Interviewer: The target is an ABC transporter substrate-binding protein from Klebsiella pneumoniae: EKPSGLVPGLANEWHIDPQNTSRWIFTLRPGVKFHDGTEVNADAIVWNVDKVLNKAAPQYAPGQIGNTLSRMPTLTGAEKIDDHTVALTTSEPDALLPYNITNLFVVSPTAWQKQYDAVPASVGDSAARSKQAWTAFAAHAVGSGPFKLEKLVPRQQLI

The starting minibinder is: GATYRIRSAEIEDSDGKTAPIPVEFDDDEDDDDFMAQVMNAVEIAYDLYAEYDFDEDARVRLIDANGVEWYAYLANFPFFQ

This is the structural model for those sequences.
């Protein structure tokens, strides 16, 4: 299948920022939802990029880095332009970013936050709580079927 | 929108070993797909990678008609058909 659809269930258009060749602009398909009914919008994408890039974020998931950043070594950030437009930034012009971004596992920030909020304070510091939240989030997804994200991506890409 | 027509490409590795990638330009294509140009070069580069013992950090360096350099890292690209 054509690589132009590396985020085909989430984005319907992408291009280089004409003023910055280290910046890819993606237009998100409206109406795409996570299993919990919340929208896959620019805020969700920024949150998901932060989970692999921002060590200070509660959602930081170092266990996912080997499946994401090793495939996108140039990725440096994400930026909301509007509700359905997001920019992904790179350390140098990266011709393959739209293909490689499909290695980013996109999950509902709302569903993850619900698991995090349920972690008792007695677990420890924020990193320990985040680790437990990710474990609970993953176990919940496994218990509900093979892939909680399958219905969010019509063409079988992880979102 | 801006069009990034590729003018040249080479494979290079972390030790500075290089080889040119034959990339054909077609001036008659008004709506060239940048990604298609990139993927063509990457596919050829992968063949060169396999034949000429480039190291695992090998990448494709592409230069477009405006002189902008683009990179595609081969070892982390899982796409092949």
């Amino acid at each position: 299948e054509k690589p132009s659809g590396l985020v085909p269930g989430l984005a319907n258009e992408w291009h280089i920022d004409p003023q910055n060749t280290s910046r890819w602009i993606f237009t998100l398909r409206p109406g795409v939802k996570f299993h919990d009914g919340t929208e896959v919008n620019a805020d969700a994408i920024v949150w998901n990029v932060d989970k692999v890039l921002n060590k200070a974020a509660p959602q930081y998931a170092p266990g996912q880095i080997g499946n994401t950043l090793s495939r996108m070594p140039t990725l440096t950030g994400a930026e909301k332009i509007d509700d359905h437009t997001v920019a992904l930034t790179t350390s140098e012009p990266d011709a393959l970013l739209p293909y490689n971004i499909t290695n980013l596992f996109v999950v509902s920030p709302t569903a993850w936050q619900k698991q995090y909020d349920a972690v008792p304070a007695s677990v420890g510091d924020s990193a320990a709580r985040s680790k437990q939240a990710w474990t609970a989030f993953a176990a919940h997804a496994v218990g509900s079927g093979p892939f909680k994200l399958e219905k969010l991506v019509p063409r079988q890409q992880l979102i | 929108g801006a069009t990034y027509r590729i003018r040249s490409a080479e494979i290079e590795d972390s030790d500075g070993k290089t080889a040119p990638i034959p990339v054909e330009f077609d001036d008659d294509e008004d709506d060239d797909d940048f990604m298609a140009q990139v993927m063509n070069a990457v596919e050829i580069a992968y063949d060169l990678y396999a034949e000429y013992d480039f190291d695992e950090d090998a990448r494709v360096r592409l230069i477009d008609a405006n002189g902008v350099e683009w990179y595609a890292y081969l070892a982390n690209f899982p796409f092949f058909q």

Designer: All structures and binding effects here are computed, and none has been tested by experiment.

Interviewer: What does F34Y/V68F do to the binder?

Designer: It is predicted to destabilize the complex. In the starting design, F34 in the first helix rests against target W24 and A95, and V68 in the fourth strand meets target T21. The mutant cannot be placed reliably. The added hydroxyl or the larger ring may fit poorly.

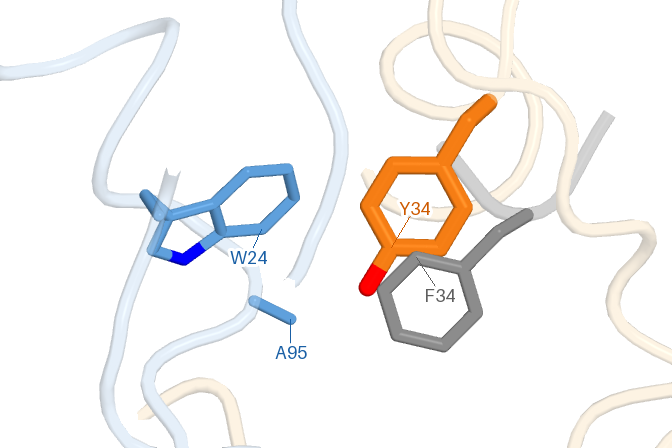
F34Y beside target W24 and A95, with the old side chain gray, the new one orange and target residues blue. The close-ups each come from a single predicted structure, whose polar contacts are dashed; the discussion ignores those that don't recur across predictions.

Interviewer: How about Y4E/F34H/A72V?

Designer: The modelled interface deteriorates, and the binding position becomes uncertain. Originally, binder Y4 lies against target I16 and T21, and binder A72 against target L96. Two aromatic contacts become more polar while a small residue grows, and any of these changes could be responsible.

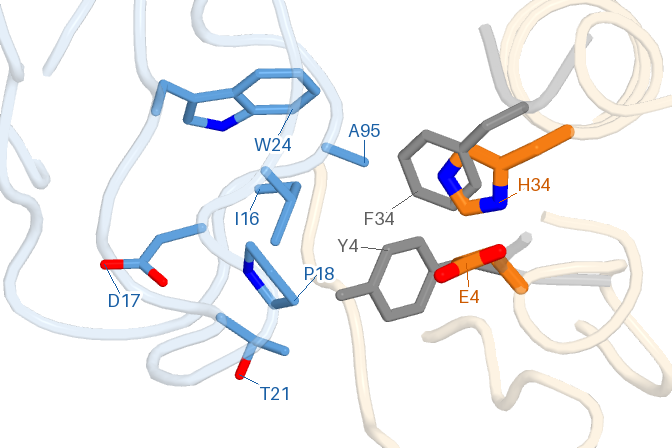
Y4E and F34H, laid onto the earlier design's pose, near target I16, T21, W24 and A95.

Interviewer: And Y73N alone?

Designer: That is computed to be unfavorable. Binder Y73, in the fourth strand, packs against target P73 and hydrogen-bonds to target E92. With asparagine, no dependable arrangement emerges, probably because it lacks both the reach and the flat ring that sits well against proline.

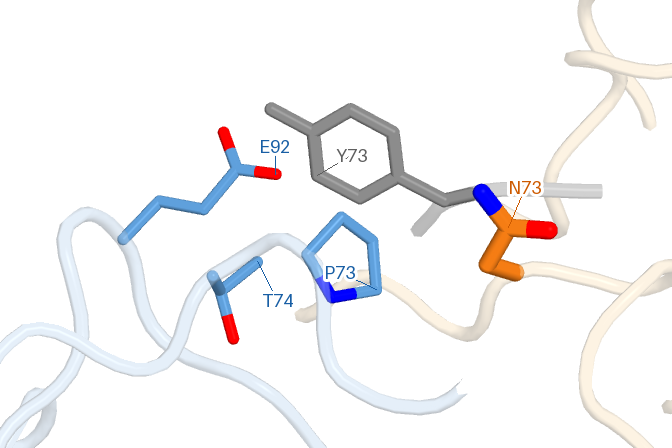
Y73N with target P73, T74 and E92.

Interviewer: What happens with F34L/E69Y/Y71R?

Designer: It is predicted to be damaging, and the docking is unresolved. Binder E69 only grazes target P93, but binder Y71 leans on target E92 and makes backbone hydrogen bonds with P93 and A95. Arginine might seem suited to the acidic E92, but its effect cannot be separated from the other mutations, including the loss of the F34 ring.

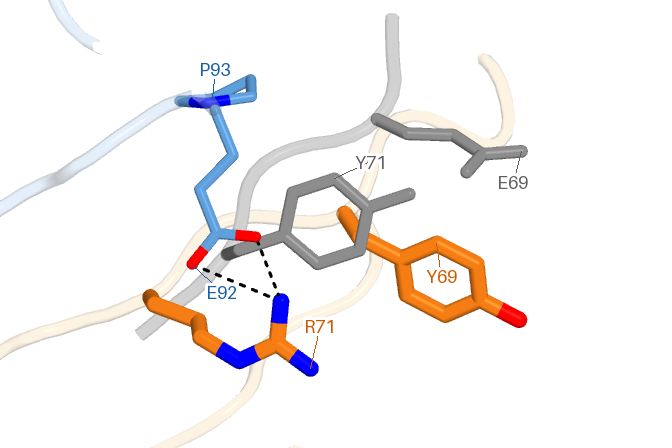
Y71R and E69Y near target E92 and P93.

Interviewer: What about V42Y/Y71Q/F79Y?

Designer: This is predicted to be tolerated, with no clear gain. Binder Y42 reaches target L96 more fully than valine, Y79 finds target Y99, and M35 and W70 add contacts. However, Q71 only brushes target P93, without the earlier backbone pairing, and binder Y73 and N76 lose their hydrogen bonds. Gains and losses seem to cancel, so the starting design remains the running best.

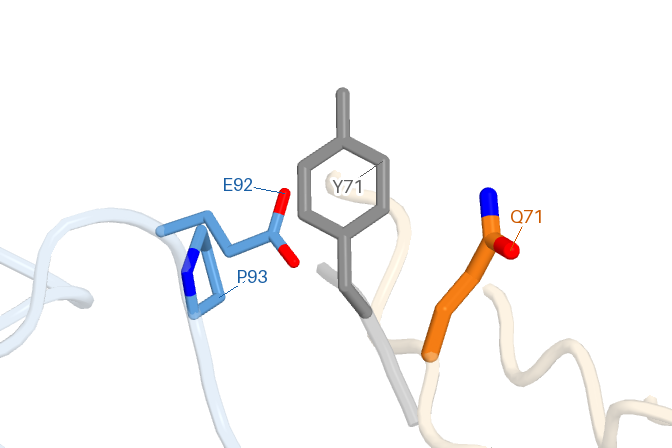
Y71Q next to target E92 and P93.

Interviewer: How does M35E fare?

Designer: The modelled interface improves. Methionine, in the binder's first helix, packs against target W24 and Y99. Glutamate keeps the Y99 packing and adds a hydrogen bond to it. A carboxylate is a good partner for a tyrosine hydroxyl, which plausibly outweighs losing the W24 contact and binder N76's bond to the target S70 backbone. M35E becomes the running best.

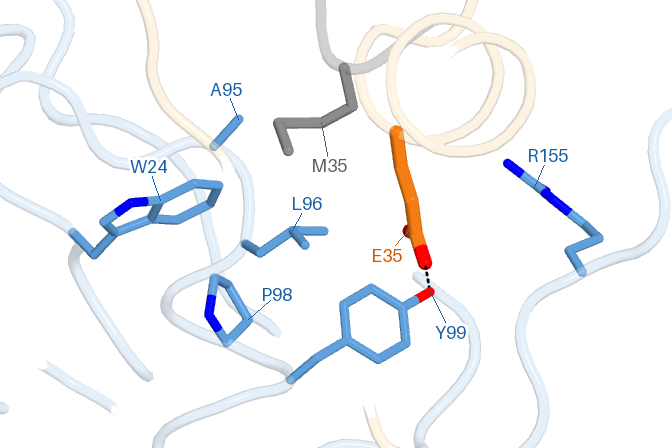
M35E among target W24, A95, L96 and Y99.

Interviewer: What does V42Q do on that background?

Designer: It is predicted to destabilize the complex severely. Binder V42, further along the helix, packs on target L96 in the running best, and the mutant has no trustworthy pose. A polar amide may suit that leucine poorly, whereas valine and tyrosine both offer it nonpolar surface.

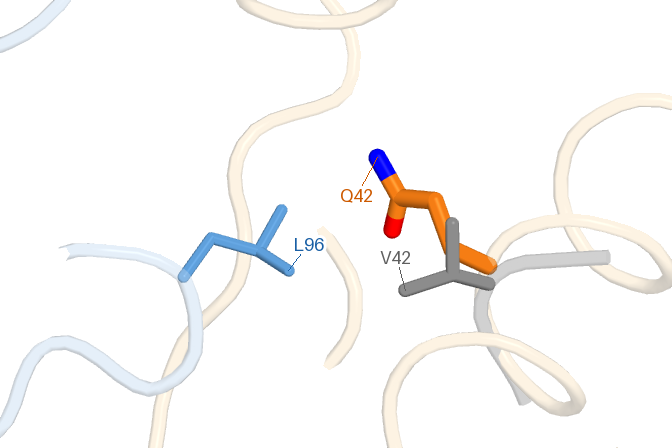
V42Q beside target L96.

Interviewer: And L62F/Y73L?

Designer: The modelled interface deteriorates sharply, leaving the binder's placement in doubt. Binder L62, in the third strand, has only marginal contact with target A95, so a larger ring might disturb the binder's own packing. Leucine at 73 offers neither tyrosine's ring for target P73 nor its hydroxyl for E92. Either could matter.

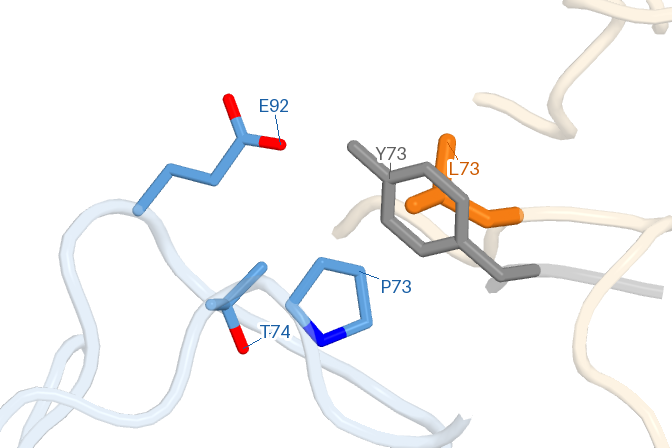
Y73L with target P73, T74 and E92.

Interviewer: What is the result of E35V/N76A?

Designer: It is computed to be unfavorable, with no convincing bound structure. Valine cannot make binder E35's hydrogen bond to target Y99 and is less suited to a helix. Alanine shortens binder N76, a loop residue that lies against target R71. This mutant alone cannot separate the two effects.

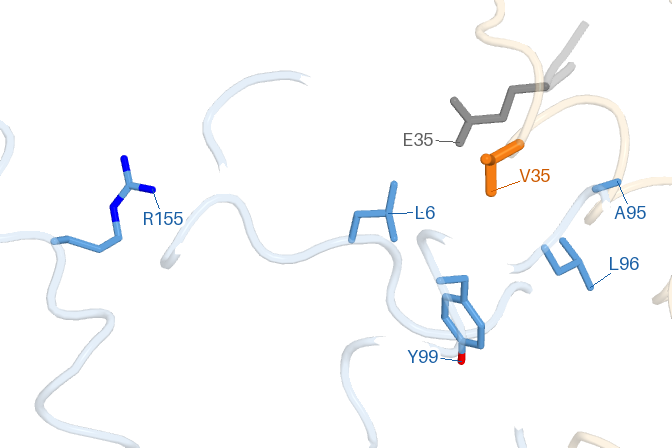
E35V near target A95, L96 and Y99.

Interviewer: And E35P?

Designer: That is predicted to be highly damaging, and the model fails to settle on a pose. Proline cannot supply the side-chain hydrogen bond to target Y99. It also lacks a backbone NH, so it may distort the helix carrying several of the binder's contacts.

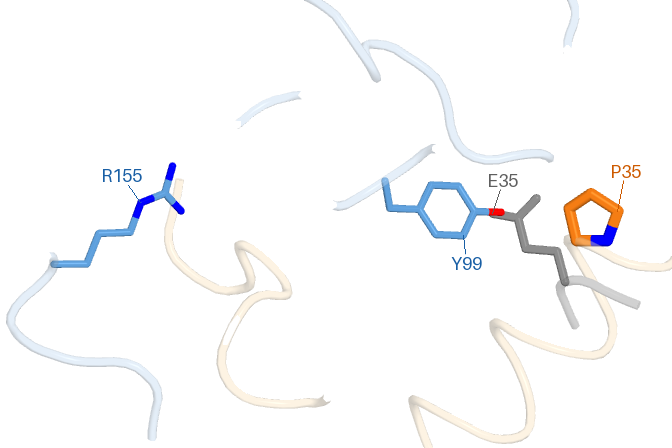
E35P near target Y99 and R155.

Interviewer: What about N40D?

Designer: The modelled interface is essentially unchanged. Neither asparagine nor aspartate at this binder helix position makes lasting contact with the target, which probably explains why the charge matters so little. It is not carried forward.

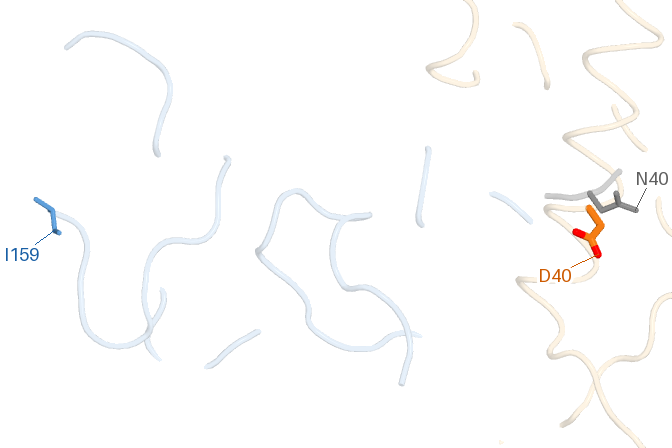
N40D with target I159.

Interviewer: How does A36L/Y73A/P78L come out?

Designer: It is computed to be strongly unfavorable, and its position on the target is unclear. Binder A36 and P78 have no consistent target contacts beforehand, while Y73 engages target P73 and E92. Removing that ring is the likeliest cause, given Y73N, although the leucines may contribute.

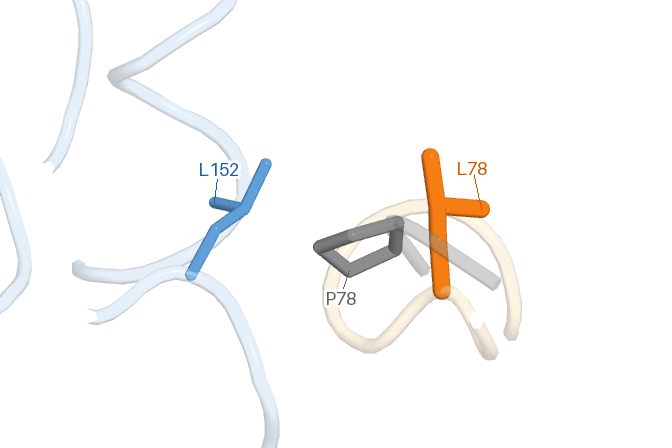
P78L, laid onto the earlier design's pose, with target L152.

Interviewer: And E24M/E69W?

Designer: It is predicted to destabilize the complex. Binder position 24, in a loop, stays clear of the target, and position 69 merely skims target P93 as either glutamate or tryptophan. The contacts do not explain the decline.

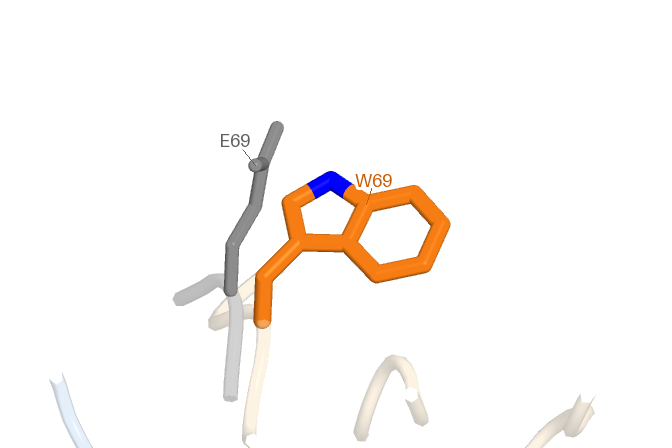
E69W, with no target residue close enough to be drawn.

Interviewer: What does A36R/F79P do?

Designer: It is predicted to be tolerated, with little net change. The long arginine reaches from the binder's helix to target Q157, which alanine does not, while binder loop position 79 has no regular contact before or after. The extra contact brings no evident benefit, and M35E remains the running best.

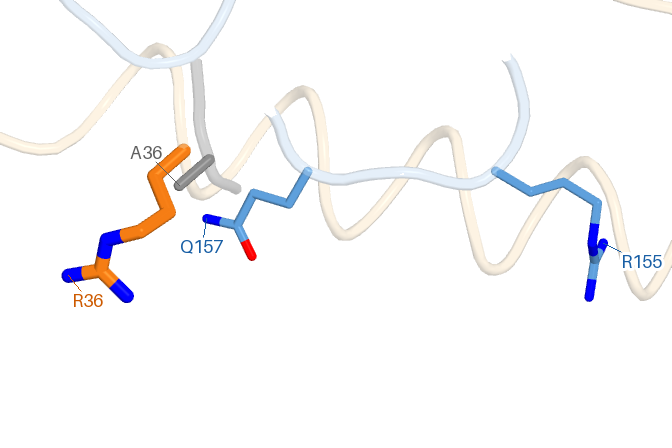
A36R near target R155 and Q157.

Interviewer: What about F34R?

Designer: The modelled interface deteriorates greatly, and no credible pose remains. Binder F34 packs against target A95, whose methyl group offers nothing to offset a charge. The site appears to prefer phenylalanine's nonpolar ring, consistent with the earlier mutants containing tyrosine, histidine or leucine there, though those had other mutations too.

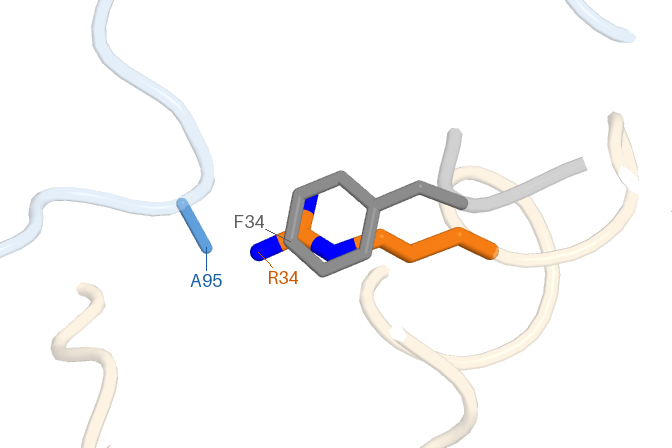
F34R beside target A95.

Interviewer: How does Y71V/N76A fare?

Designer: It is predicted to stabilize the complex substantially. Binder V71 keeps the backbone hydrogen bonds to target P93 and A95 and the packing on E92, and adds contact with D94. The pose shifts, binder W70 also meets D94, and A76 only grazes target R71. Valine favors strands and may support the backbone pairing, but neither mutation can take sole credit. Both join M35E in the running best. Since N76A is accommodated here, E35V looks the likelier problem in the earlier pair.

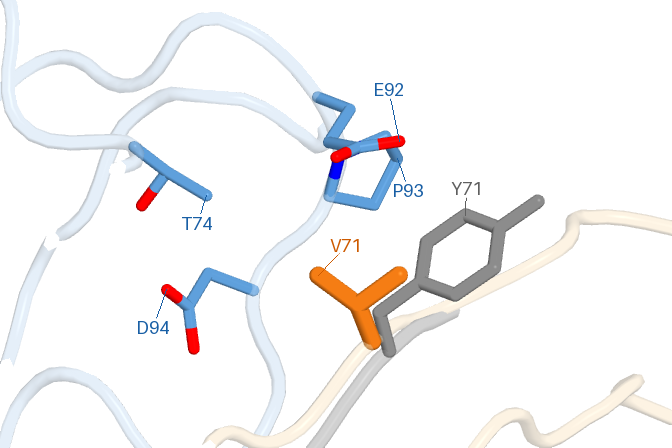
Y71V among target T74, E92, P93 and D94.

Interviewer: And D30E/V38A/A75R?

Designer: This is predicted to be advantageous. Binder A75, in a loop, makes only glancing contact with target R71, N100 and N103. Arginine instead hydrogen-bonds to the target S70 backbone and packs on S70 and P73. Binder position 38 trades target A95 for L96, and position 30 stays out of contact.

As the pose shifts, binder E35 gains target W24 and M39 gains L96, while Y4 leaves T21 and V42 leaves L96. The arginine's reach and the smaller residue at 38 may both help, but their effects are not separated. All three mutations enter the running best.

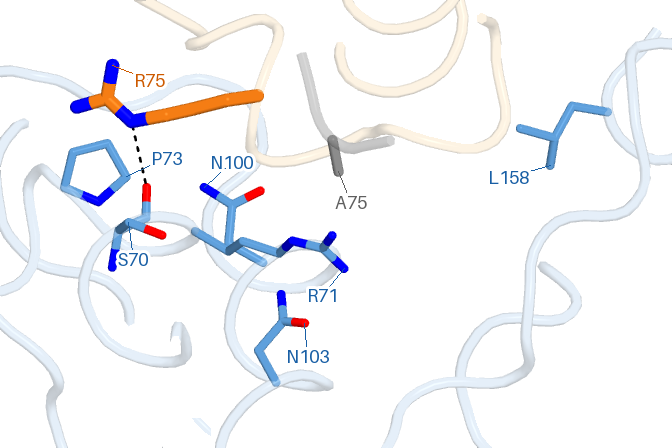
A75R near target S70, R71, P73, N100 and N103.

Interviewer: Which design is best overall?

Designer: The one carrying D30E/M35E/V38A/Y71V/A75R/N76A, which is computed to be far more favorable than the start and has a confidently modelled interface: GATYRIRSAEIEDSDGKTAPIPVEFDDDEEDDDFEAQAMNAVEIAYDLYAEYDFDEDARVRLIDANGVEWVAYLRAFPFFQ

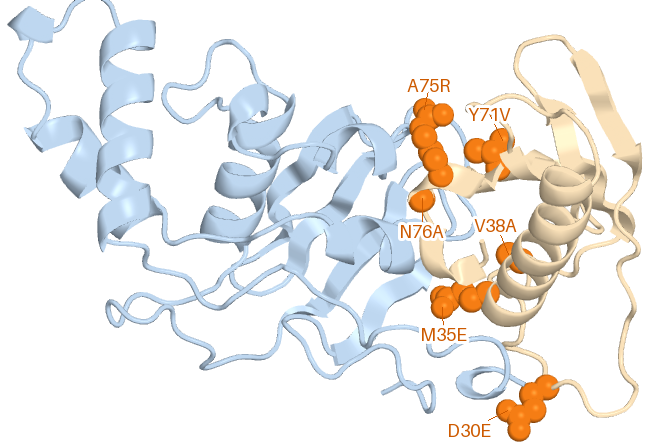
The final complex, with the target pale blue, the binder pale orange and the side chains that differ from the start as orange spheres.

Interviewer: What does this target want from a binder?

Designer: The predictions favor a strand whose backbone pairs with target P93 and A95, with valine at binder position 71 in the best design. Beside it, binder W70 spreads a large ring over target I16, T21 and P93 to A95, and binder R59 forms a salt bridge with target E92, though neither is varied here. Binder Y73 seems valuable for its ring, which meets target P73 and T74, since its E92 hydrogen bond is absent from the final model.

The helix is favored with phenylalanine at 34 against target A95, and glutamate at 35, which in the final model forms a salt bridge with target K2, hydrogen-bonds to W14 and packs on W24 and Y99. Nonpolar binder residues A38, M39, A72 and F77 surround target L96, and a long hydrogen-bond donor, binder R75, reaches the target S70 backbone.

The predictions argue against arginine at binder position 34, proline at 35, glutamine at 42 and replacing the ring at 73 with a smaller side chain. Changes at the margins, such as N40D or A36R/F79P, offer no predicted gain.